# A two-helix minibinder on the phenylalanine loop of YjbR

A phenylalanine stands in a loop of the YjbR protein from Paraburkholderia, and the starting design, a 63-residue minibinder, laid both of its helices against it. Further hydrophobic residues lie nearby, bordered by lysines and arginines. All structures and binding effects described here came from computation rather than experiment.

Target sequence: MPSKIRNSLLWIFDAFEREPDYLCKRMFGCDAAYMDGLLCLVAADREKPFNGLLVCTSRDRHTALIEEMPALRPHPVLGKWLYVTQEDPEFEATAQHLSALVLARDPRVGVEPKPRKPRSARGNSVLPK

Starting binder: PAEELEQFLRALKKFFREFGDDFQDAMAEGASDEEEGDEIARIAIRLYRIIEMLEEILKELKQ

A model of the two together, with the target as the first chain:
Amino acid sequence: MPSKIRNSLLWIFDAFEREPDYLCKRMFGCDAAYMDGLLCLVAADREKPFNGLLVCTSRDRHTALIEEMPALRPHPVLGKWLYVTQEDPEFEATAQHLSALVLARDPRVGVEPKPRKPRSARGNSVLPK
Amino acid sequence: PAEELEQFLRALKKFFREFGDDFQDAMAEGASDEEEGDEIARIAIRLYRIIEMLEEILKELKQ
């Protein structure tokens, strides 16, 4: 039986393993770290531009995060999020810094995941108020 | 030649931006199907590479 694909960047999430509300999920061929129900980081061990660490955040947080970690850039495909490529000389230091922010529950990192709409959760009547 | 490529590249970048917006939303939802999610990511990677190559060609045509 073939084993499951293992992401070489999962070491970034090692410090989260002791946290009671940490969850790691595979998505889009990457691995996503959730903390306290927030989607925080995505470890992407693929090809450019999915070869590094994505920071799940909002556009209004970009300036502050980039000032703190100058290697971060808006992701070229997922423009609401920031990104540092694995090839950047500051990759490891930046990843460790981001891991520490997630552990500290820094509000600049983490977004509410959009719930998948369950088939049975809809109302059949659309009364406006 | 360079003008035609530039027009095509502009249209392709517009399509890629729209694709990226949809992909952004799907990432935030956490996507359900591993095979479908992997294919979407592969498409994004390949489109990104194609655009990079076309930009390099355009740059050389304008030298």

That phenylalanine is the target's F28. In each round, replacements were made together on the best design so far and judged against it. Replaced residues always belong to the binder, and the partners they touch to the target.

## The hydrophobic patch and its rim

Round 1 made M27->R/I40->L/R49->Y. The binder's M27 had nestled among the target's M27, F28, V42, L78 and W81, while I40 touched F28 and R49 paired with E47. Computed binding went down sharply. The binder shifted, and none of the new side chains held a steady contact. A charge in so hydrophobic a pocket was probably costly.

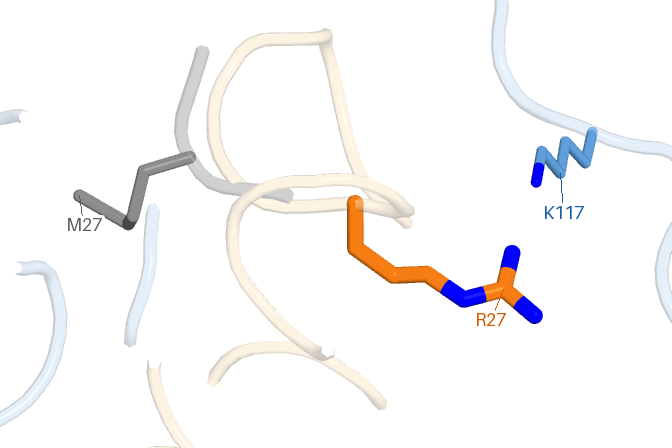
M27->R near target K117, with the old binder laid onto the new pose, the old side chain gray, the new one orange and target residues blue. The close-ups each come from a single predicted structure, whose polar contacts are dashed; some don't hold up in repeat predictions, and the text doesn't count them.

In round 2, E29->G/G37->I/E52->D changed residues that had leaned on K114, grazed F28 and formed a salt bridge with K48, respectively. Predicted binding was greatly reduced. No reliable pose emerged, so crowding by the isoleucine or loosening of the first helix by the glycine can only be guesses.

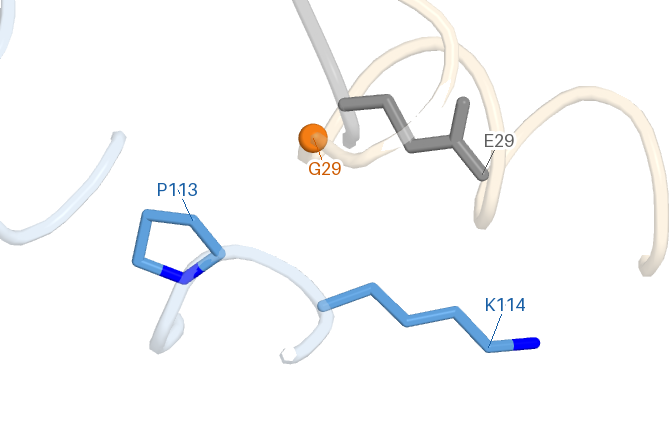
E29->G beside target P113 and K114.

Round 3 tried F23->H/Y48->I/R49->K. F23 had lain against F28, F50 and L78, Y48 against K48, P49 and P76, and R49 against E47. Computed binding went down steeply. K49 kept the salt bridge, but I48 lost K48 and H23 found no stable partner, perhaps being too polar for the patch.

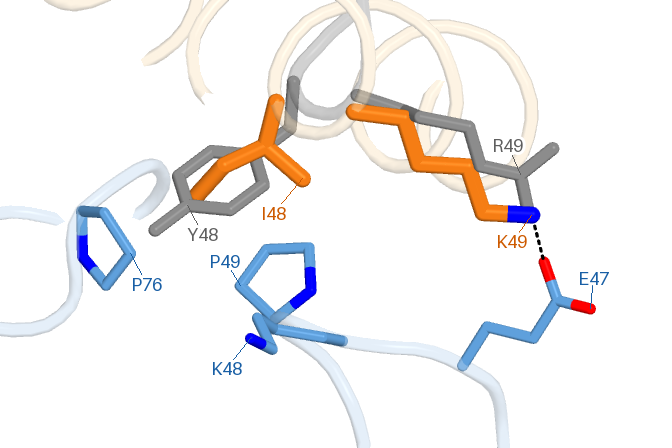
Y48->I/R49->K with target E47, K48, P49 and P76.

Round 4 brought Q24->T/E29->S/R46->E. Q24 had packed against L78, K80 and W81 and hydrogen-bonded to the backbone of G79 and K80; E29 touched K114, and the binder's R46 had no regular partner. The result was a large reduction in predicted binding. T24 still touched K80 and W81 but made neither hydrogen bond, probably for lack of reach. S29 only brushed the target, and E46 stayed free.

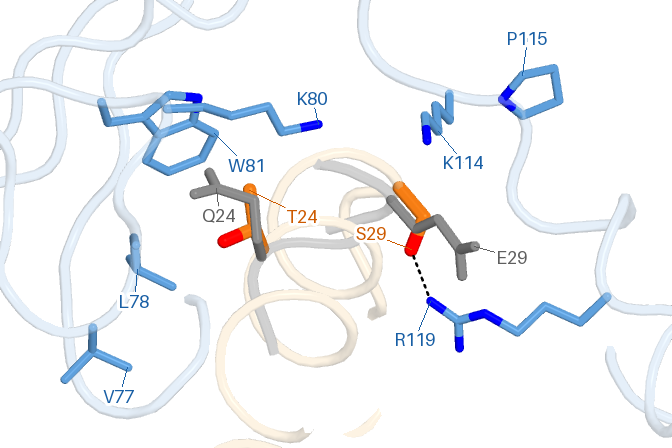
Q24->T/E29->S with target L78, K80, W81 and K114.

M27->F/R42->Q/I45->T, in round 5, altered the pocket methionine, an arginine close to the like charge of target R46, and an isoleucine resting on E47 and F50. Computed binding again went far down. F27 kept the pocket contacts and added C30, while Q42 and T45 hardly engaged. Lost packing at 45 or an awkward fit of the rigid ring could be responsible.

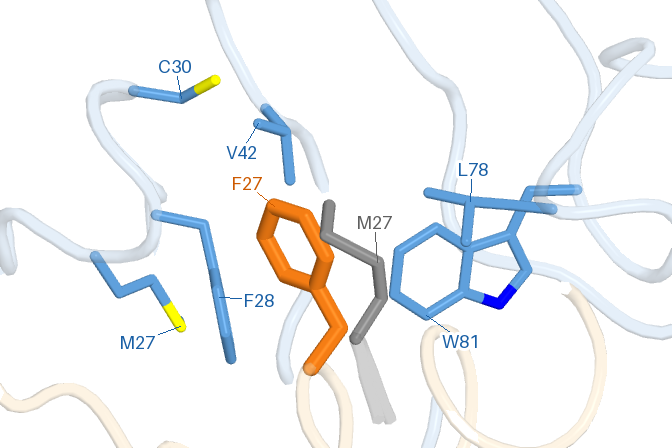
M27->F among target M27, F28, C30, V42, L78 and W81.

## Either side of target F28

Round 6 made A26->L/A28->T/D38->V. A26 had touched F28, A28 had packed against K114 with a hydrogen bond between their backbones, and D38 had paired with R46. Predicted binding was reduced. T28 added W81, and V38 traded the salt bridge for F28 contact and a backbone hydrogen bond to R46. However, L26 and I40 both came off F28, which may have outweighed the gains.

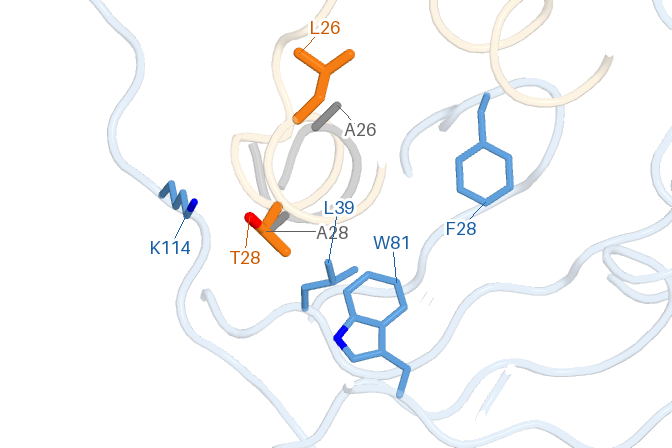
A26->L/A28->T with target F28, W81 and K114.

In round 7 came F23->M/A28->V/A41->L, at residues that had touched the hydrophobic patch, K114 and R46, respectively. Computed binding went up, and this became the best design so far, with all three replacements carried forward. M23 kept the phenylalanine's partners, V28 added W81 and P113, and L41 spread across F28, G29, C30, R46 and F50. Q24 also gained a hydrogen bond to the L78 backbone, though D25 lost its salt bridge to K114. The larger side chains probably filled space left by the alanines, but no single replacement can take the credit.

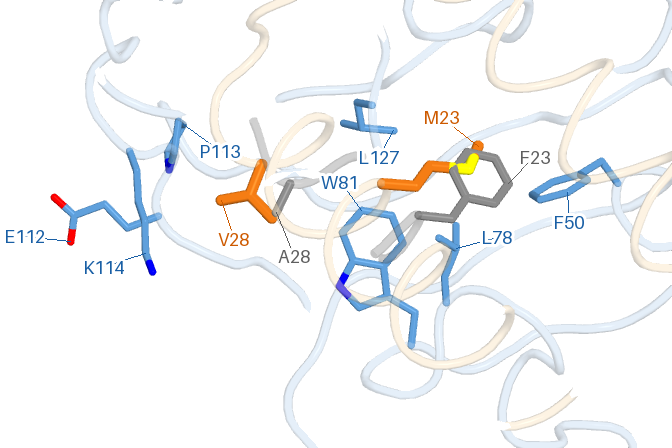
F23->M/A28->V with target F50, L78, W81, P113 and K114.

Round 8 tested A26->W/E29->D/D38->Q, where A26 had touched F28, E29 had skimmed the loop around K114, and D38 had paired with R46. Computed binding went down. W26 and D29 made only glancing contacts, Q38 touched G29 instead of R46, and the binder's V28 lost its backbone bond to K114. As with leucine, hydrophobic bulk at 26 seemed to buy no packing.

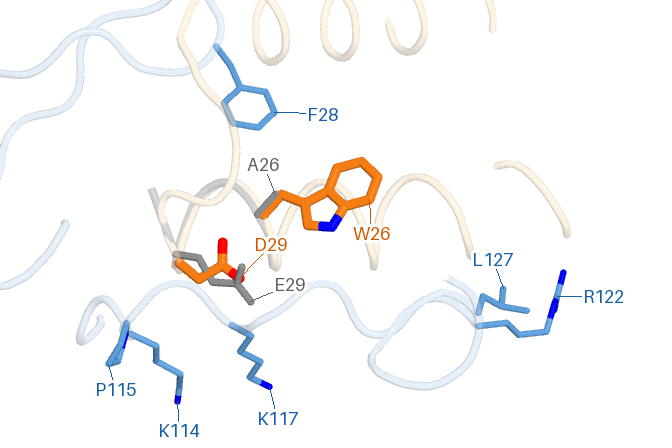
A26->W/E29->D with target F28, K114 and P115.

With E29->Y/D38->K/L41->M, round 9 changed the same loosely placed glutamate, the partner of R46, and the leucine spanning F28 to F50. Predicted binding was essentially unchanged, and the replacements were not kept. Y29 settled on K114 and P115, K38 lost the salt bridge, and M41 retained only F50. The tyrosine may have offset the losses; the salt bridge, at least, looked dispensable here.

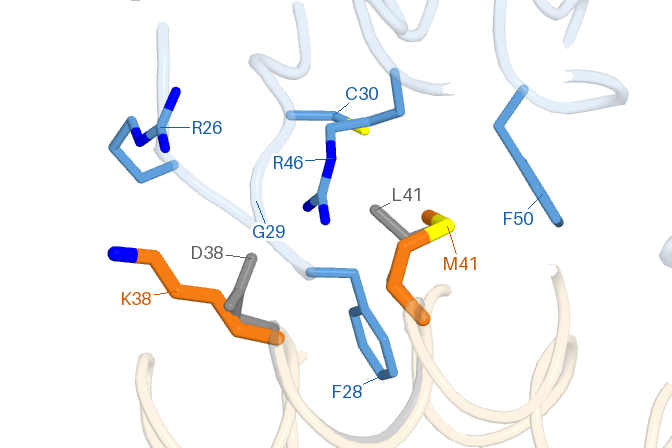
D38->K/L41->M with target R26, F28, R46 and F50.

Round 10 introduced E36->K/L41->E/Y48->H. E36 had grazed the target's C-terminus, L41 had covered F28 and F50, and Y48 had rested on K48, P49 and P76. Predicted binding was much reduced. K36 hydrogen-bonded to the K129 backbone and E41 formed a salt bridge with R46, while H48 lost K48. The new ion pair may not have repaid the cost of a carboxylate against two phenylalanines.

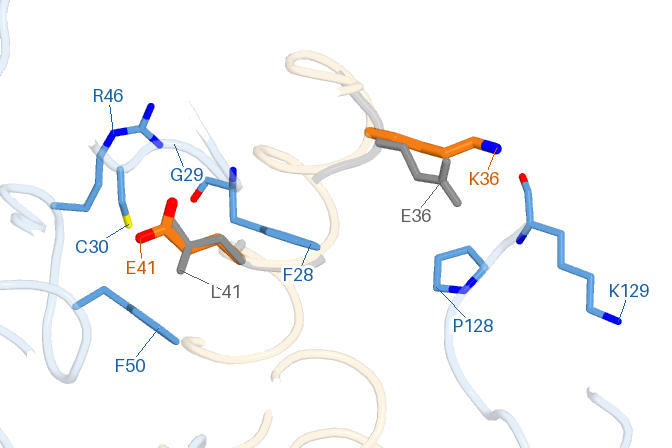
E36->K/L41->E with target F28, R46, F50 and K129.

## The first helix and target L78

Round 11 made Q24->G/E36->D/R42->M. Q24 had hydrogen-bonded along the backbone of L78, G79 and K80, E36 had brushed the C-terminus, and R42 had sat near R46. Computed binding went down. G24 scarcely reached L78, D36 had no steady partner, and M42 only grazed R46 and E47. Losing the glutamine's bonds and packing probably mattered more than relieving charge repulsion.

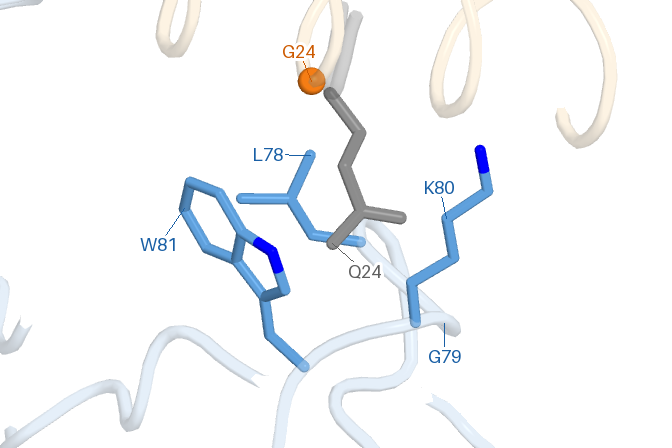
Q24->G beside target L78, G79, K80 and W81.

F19->Y/D21->R/M23->R followed in round 12. F19 had touched L127, D21 had brushed V77, and M23 had packed against F28, F50 and L78. Computed binding went down a long way. Y19 lost its contact, R21 remained marginal, and R23 merely skimmed F28. Like histidine, arginine appeared too polar for position 23.

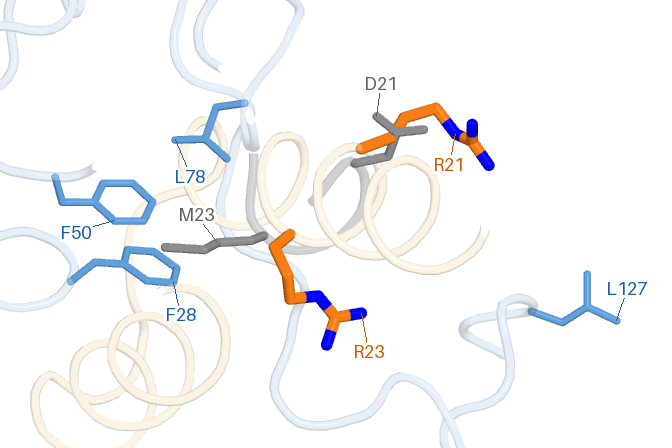
D21->R/M23->R with target F28, F50, L78 and L127.

## Target F50 and the edges of the site

Round 13 combined E36->I/A44->E/E52->D, replacing a residue near the C-terminus of the target, an alanine against F50, and the partner of K48. Predicted binding was strongly reduced. E44 touched V77 instead of F50, and neither I36 nor D52 held a contact. A charge probably suited the aromatic surface poorly, and aspartate may have been too short to reach K48.

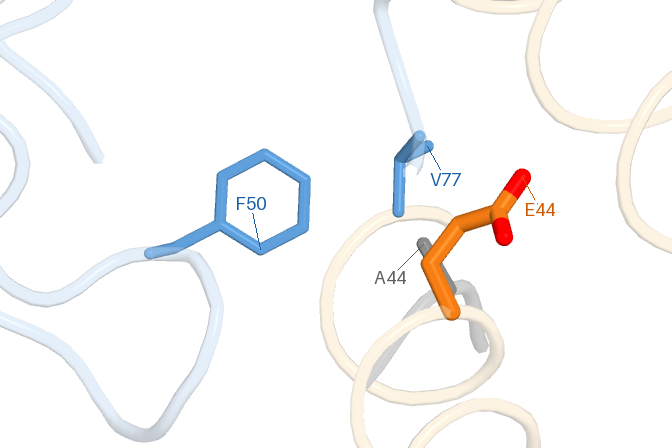
A44->E with target F50 and V77.

In round 14, the replacements were A26->G/A31->F/E36->N. A26 had touched F28, the backbone of A31 had hydrogen-bonded to R116, and E36 had been peripheral. Predicted binding stayed about the same, so the round 7 design remained the best so far. G26 largely let go of F28 and N36 was free, but F31 took up contact with F28 and the binder's G30 backbone bonded to K25 and R116. Gains and losses perhaps cancelled.

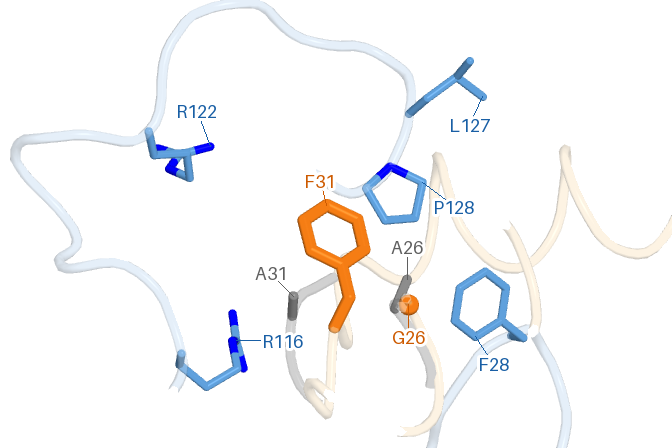
A26->G/A31->F with target F28 and R116.

Round 15 tried L41->I/I45->V/Y48->T along the second helix, where L41 and I45 had shared F50 and Y48 had covered K48, P49 and P76. Computed binding went down. I41 lost G29 and C30, V45 kept only E47, and T48 only P49. These β-branched side chains probably reached too little of the surface.

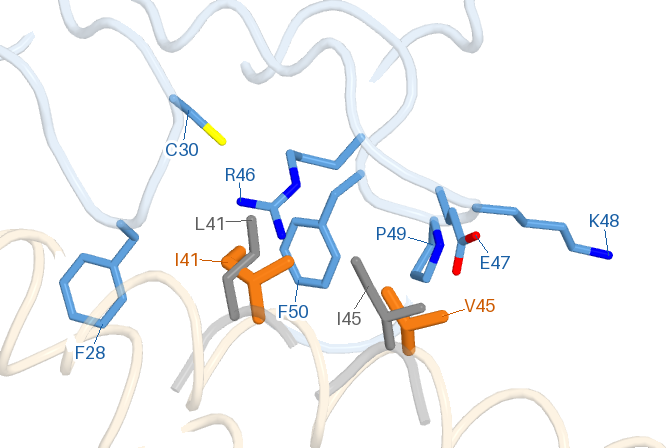
L41->I/I45->V with target F28, C30, R46, E47 and F50.

## The pocket and the surrounding loops

Round 16 made M27->W/I40->W/A44->W, at the pocket residue, the isoleucine on F28 and L127, and the alanine on F50. A large reduction in predicted binding followed. W27 occupied the pocket with a backbone hydrogen bond to Y34, and W44 touched F50 and V77, but W40 only grazed F28. The binder's V28 lost K114, and Q24 its bond to G79, suggesting that the bulky rings displaced their neighbours.

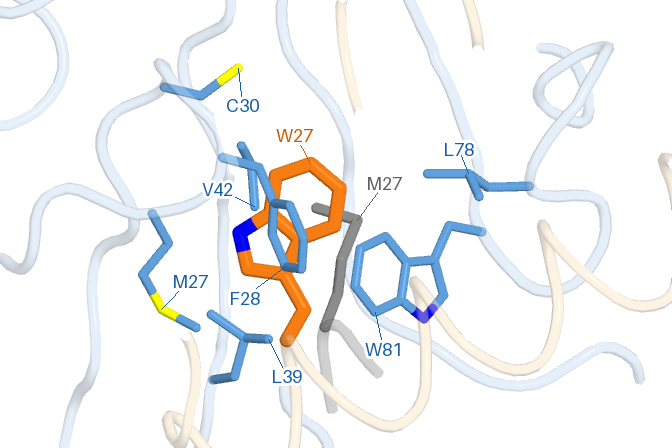
M27->W among target M27, F28, C30, V42, L78 and W81.

Round 17 tested M23->Y/I40->D/Y48->D. M23 and I40 had both packed against F28, and Y48 against K48, P49 and P76. Computed binding went down heavily. With no trustworthy pose, the contacts offered no explanation, though two aspartates on a packing face are plausible suspects.

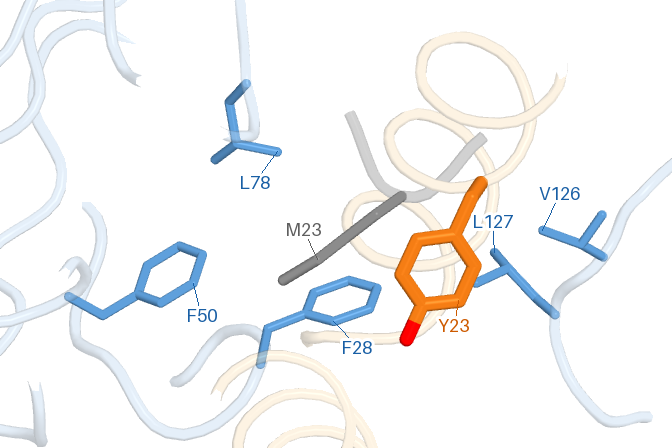
M23->Y laid onto the earlier design's pose, with target F28, F50 and L78.

Round 18 used M23->Y/V28->K/L41->M. M23 and L41 had both touched F28 and F50, while V28 had touched W81, P113 and K114. Predicted binding was reduced. Y23 kept the methionine's partners and added V77, but K28 lost P113, M41 lost F28 and G29, and the binder's E34 parted from R26. Since M41 had appeared in round 9 without a net loss, the tyrosine or a lysine beside K114 may have contributed.

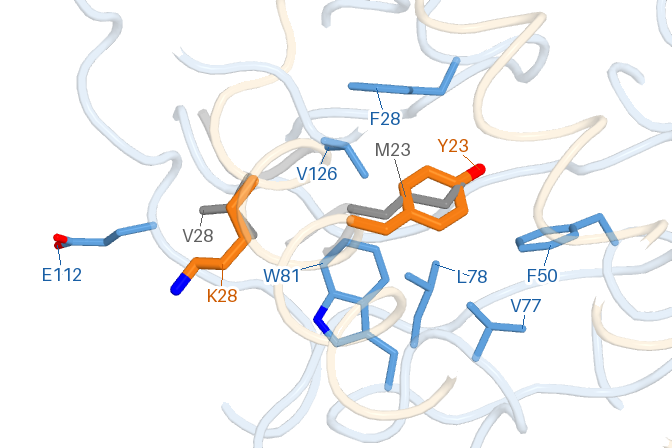
M23->Y/V28->K with target F28, F50, V77, L78 and W81.

Round 19 made E18->N/A26->D/S32->T. E18 had brushed V126, A26 had touched F28, and S32 had only grazed it. Computed binding went up, and these replacements were kept. N18 had no steady partner, but T32 packed against F28, and D26 held F28 while forming a salt bridge with R116. The binder's D22 also paired with R119, although V28 lost P113 and K114. Matching the basic loop with acidic side chains is a likely reason, though D26 was never tested alone.

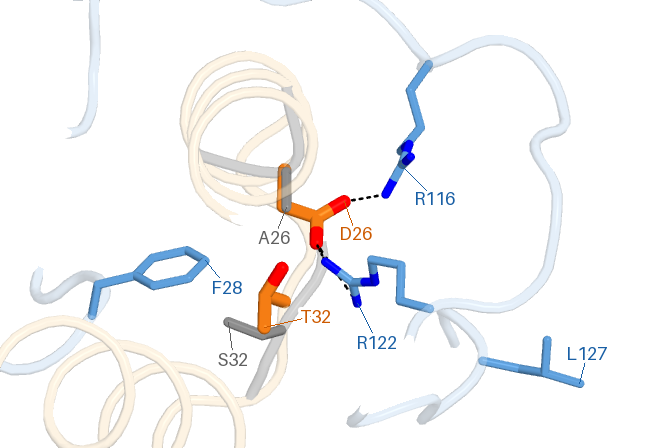
A26->D/S32->T with target F28 and R116.

## What the target favors

The best design overall came from round 19 and carried E18->N/F23->M/A26->D/A28->V/S32->T/A41->L. Its modelled interface was confident, and its predicted binding was greatly improved over the start.

Final binder: PAEELEQFLRALKKFFRNFGDDMQDDMVEGATDEEEGDEILRIAIRLYRIIEMLEEILKELKQ

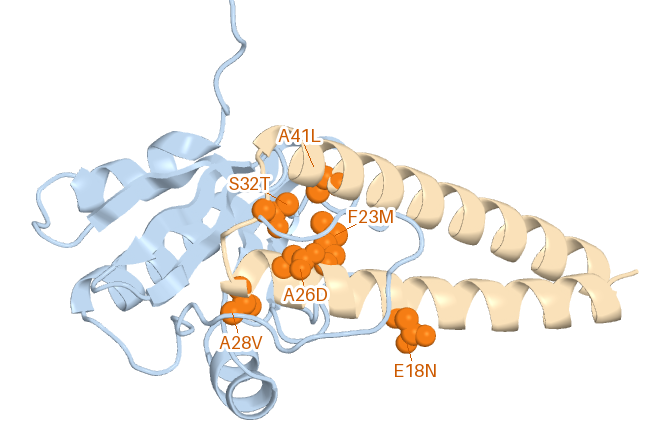
The final complex, with the target pale blue, the binder pale orange and side chains that differ from the start as orange spheres.

The predictions favor a hydrophobic centre of moderate bulk, though every inference rests on grouped replacements. On the binder, that means methionine at 23 and 27, valine at 28, isoleucine at 40 and 45, leucine at 41 and alanine at 44, together covering the target's F28, F50, L78 and W81. Binder Q24 supplies hydrogen bonds to the L78–K80 backbone, Y48 covers the prolines P49 and P76, and T32 adds packing against F28.

At the rim, they favor acidic partners for the target's basic residues: D22 and D26 toward R116, E34 toward R26, and E52 toward K48. They weigh against charges in the hydrophobic centre, aromatic rings at binder position 27, large hydrophobic side chains at 26, and shorter ones at 24, 45, 48 or 52.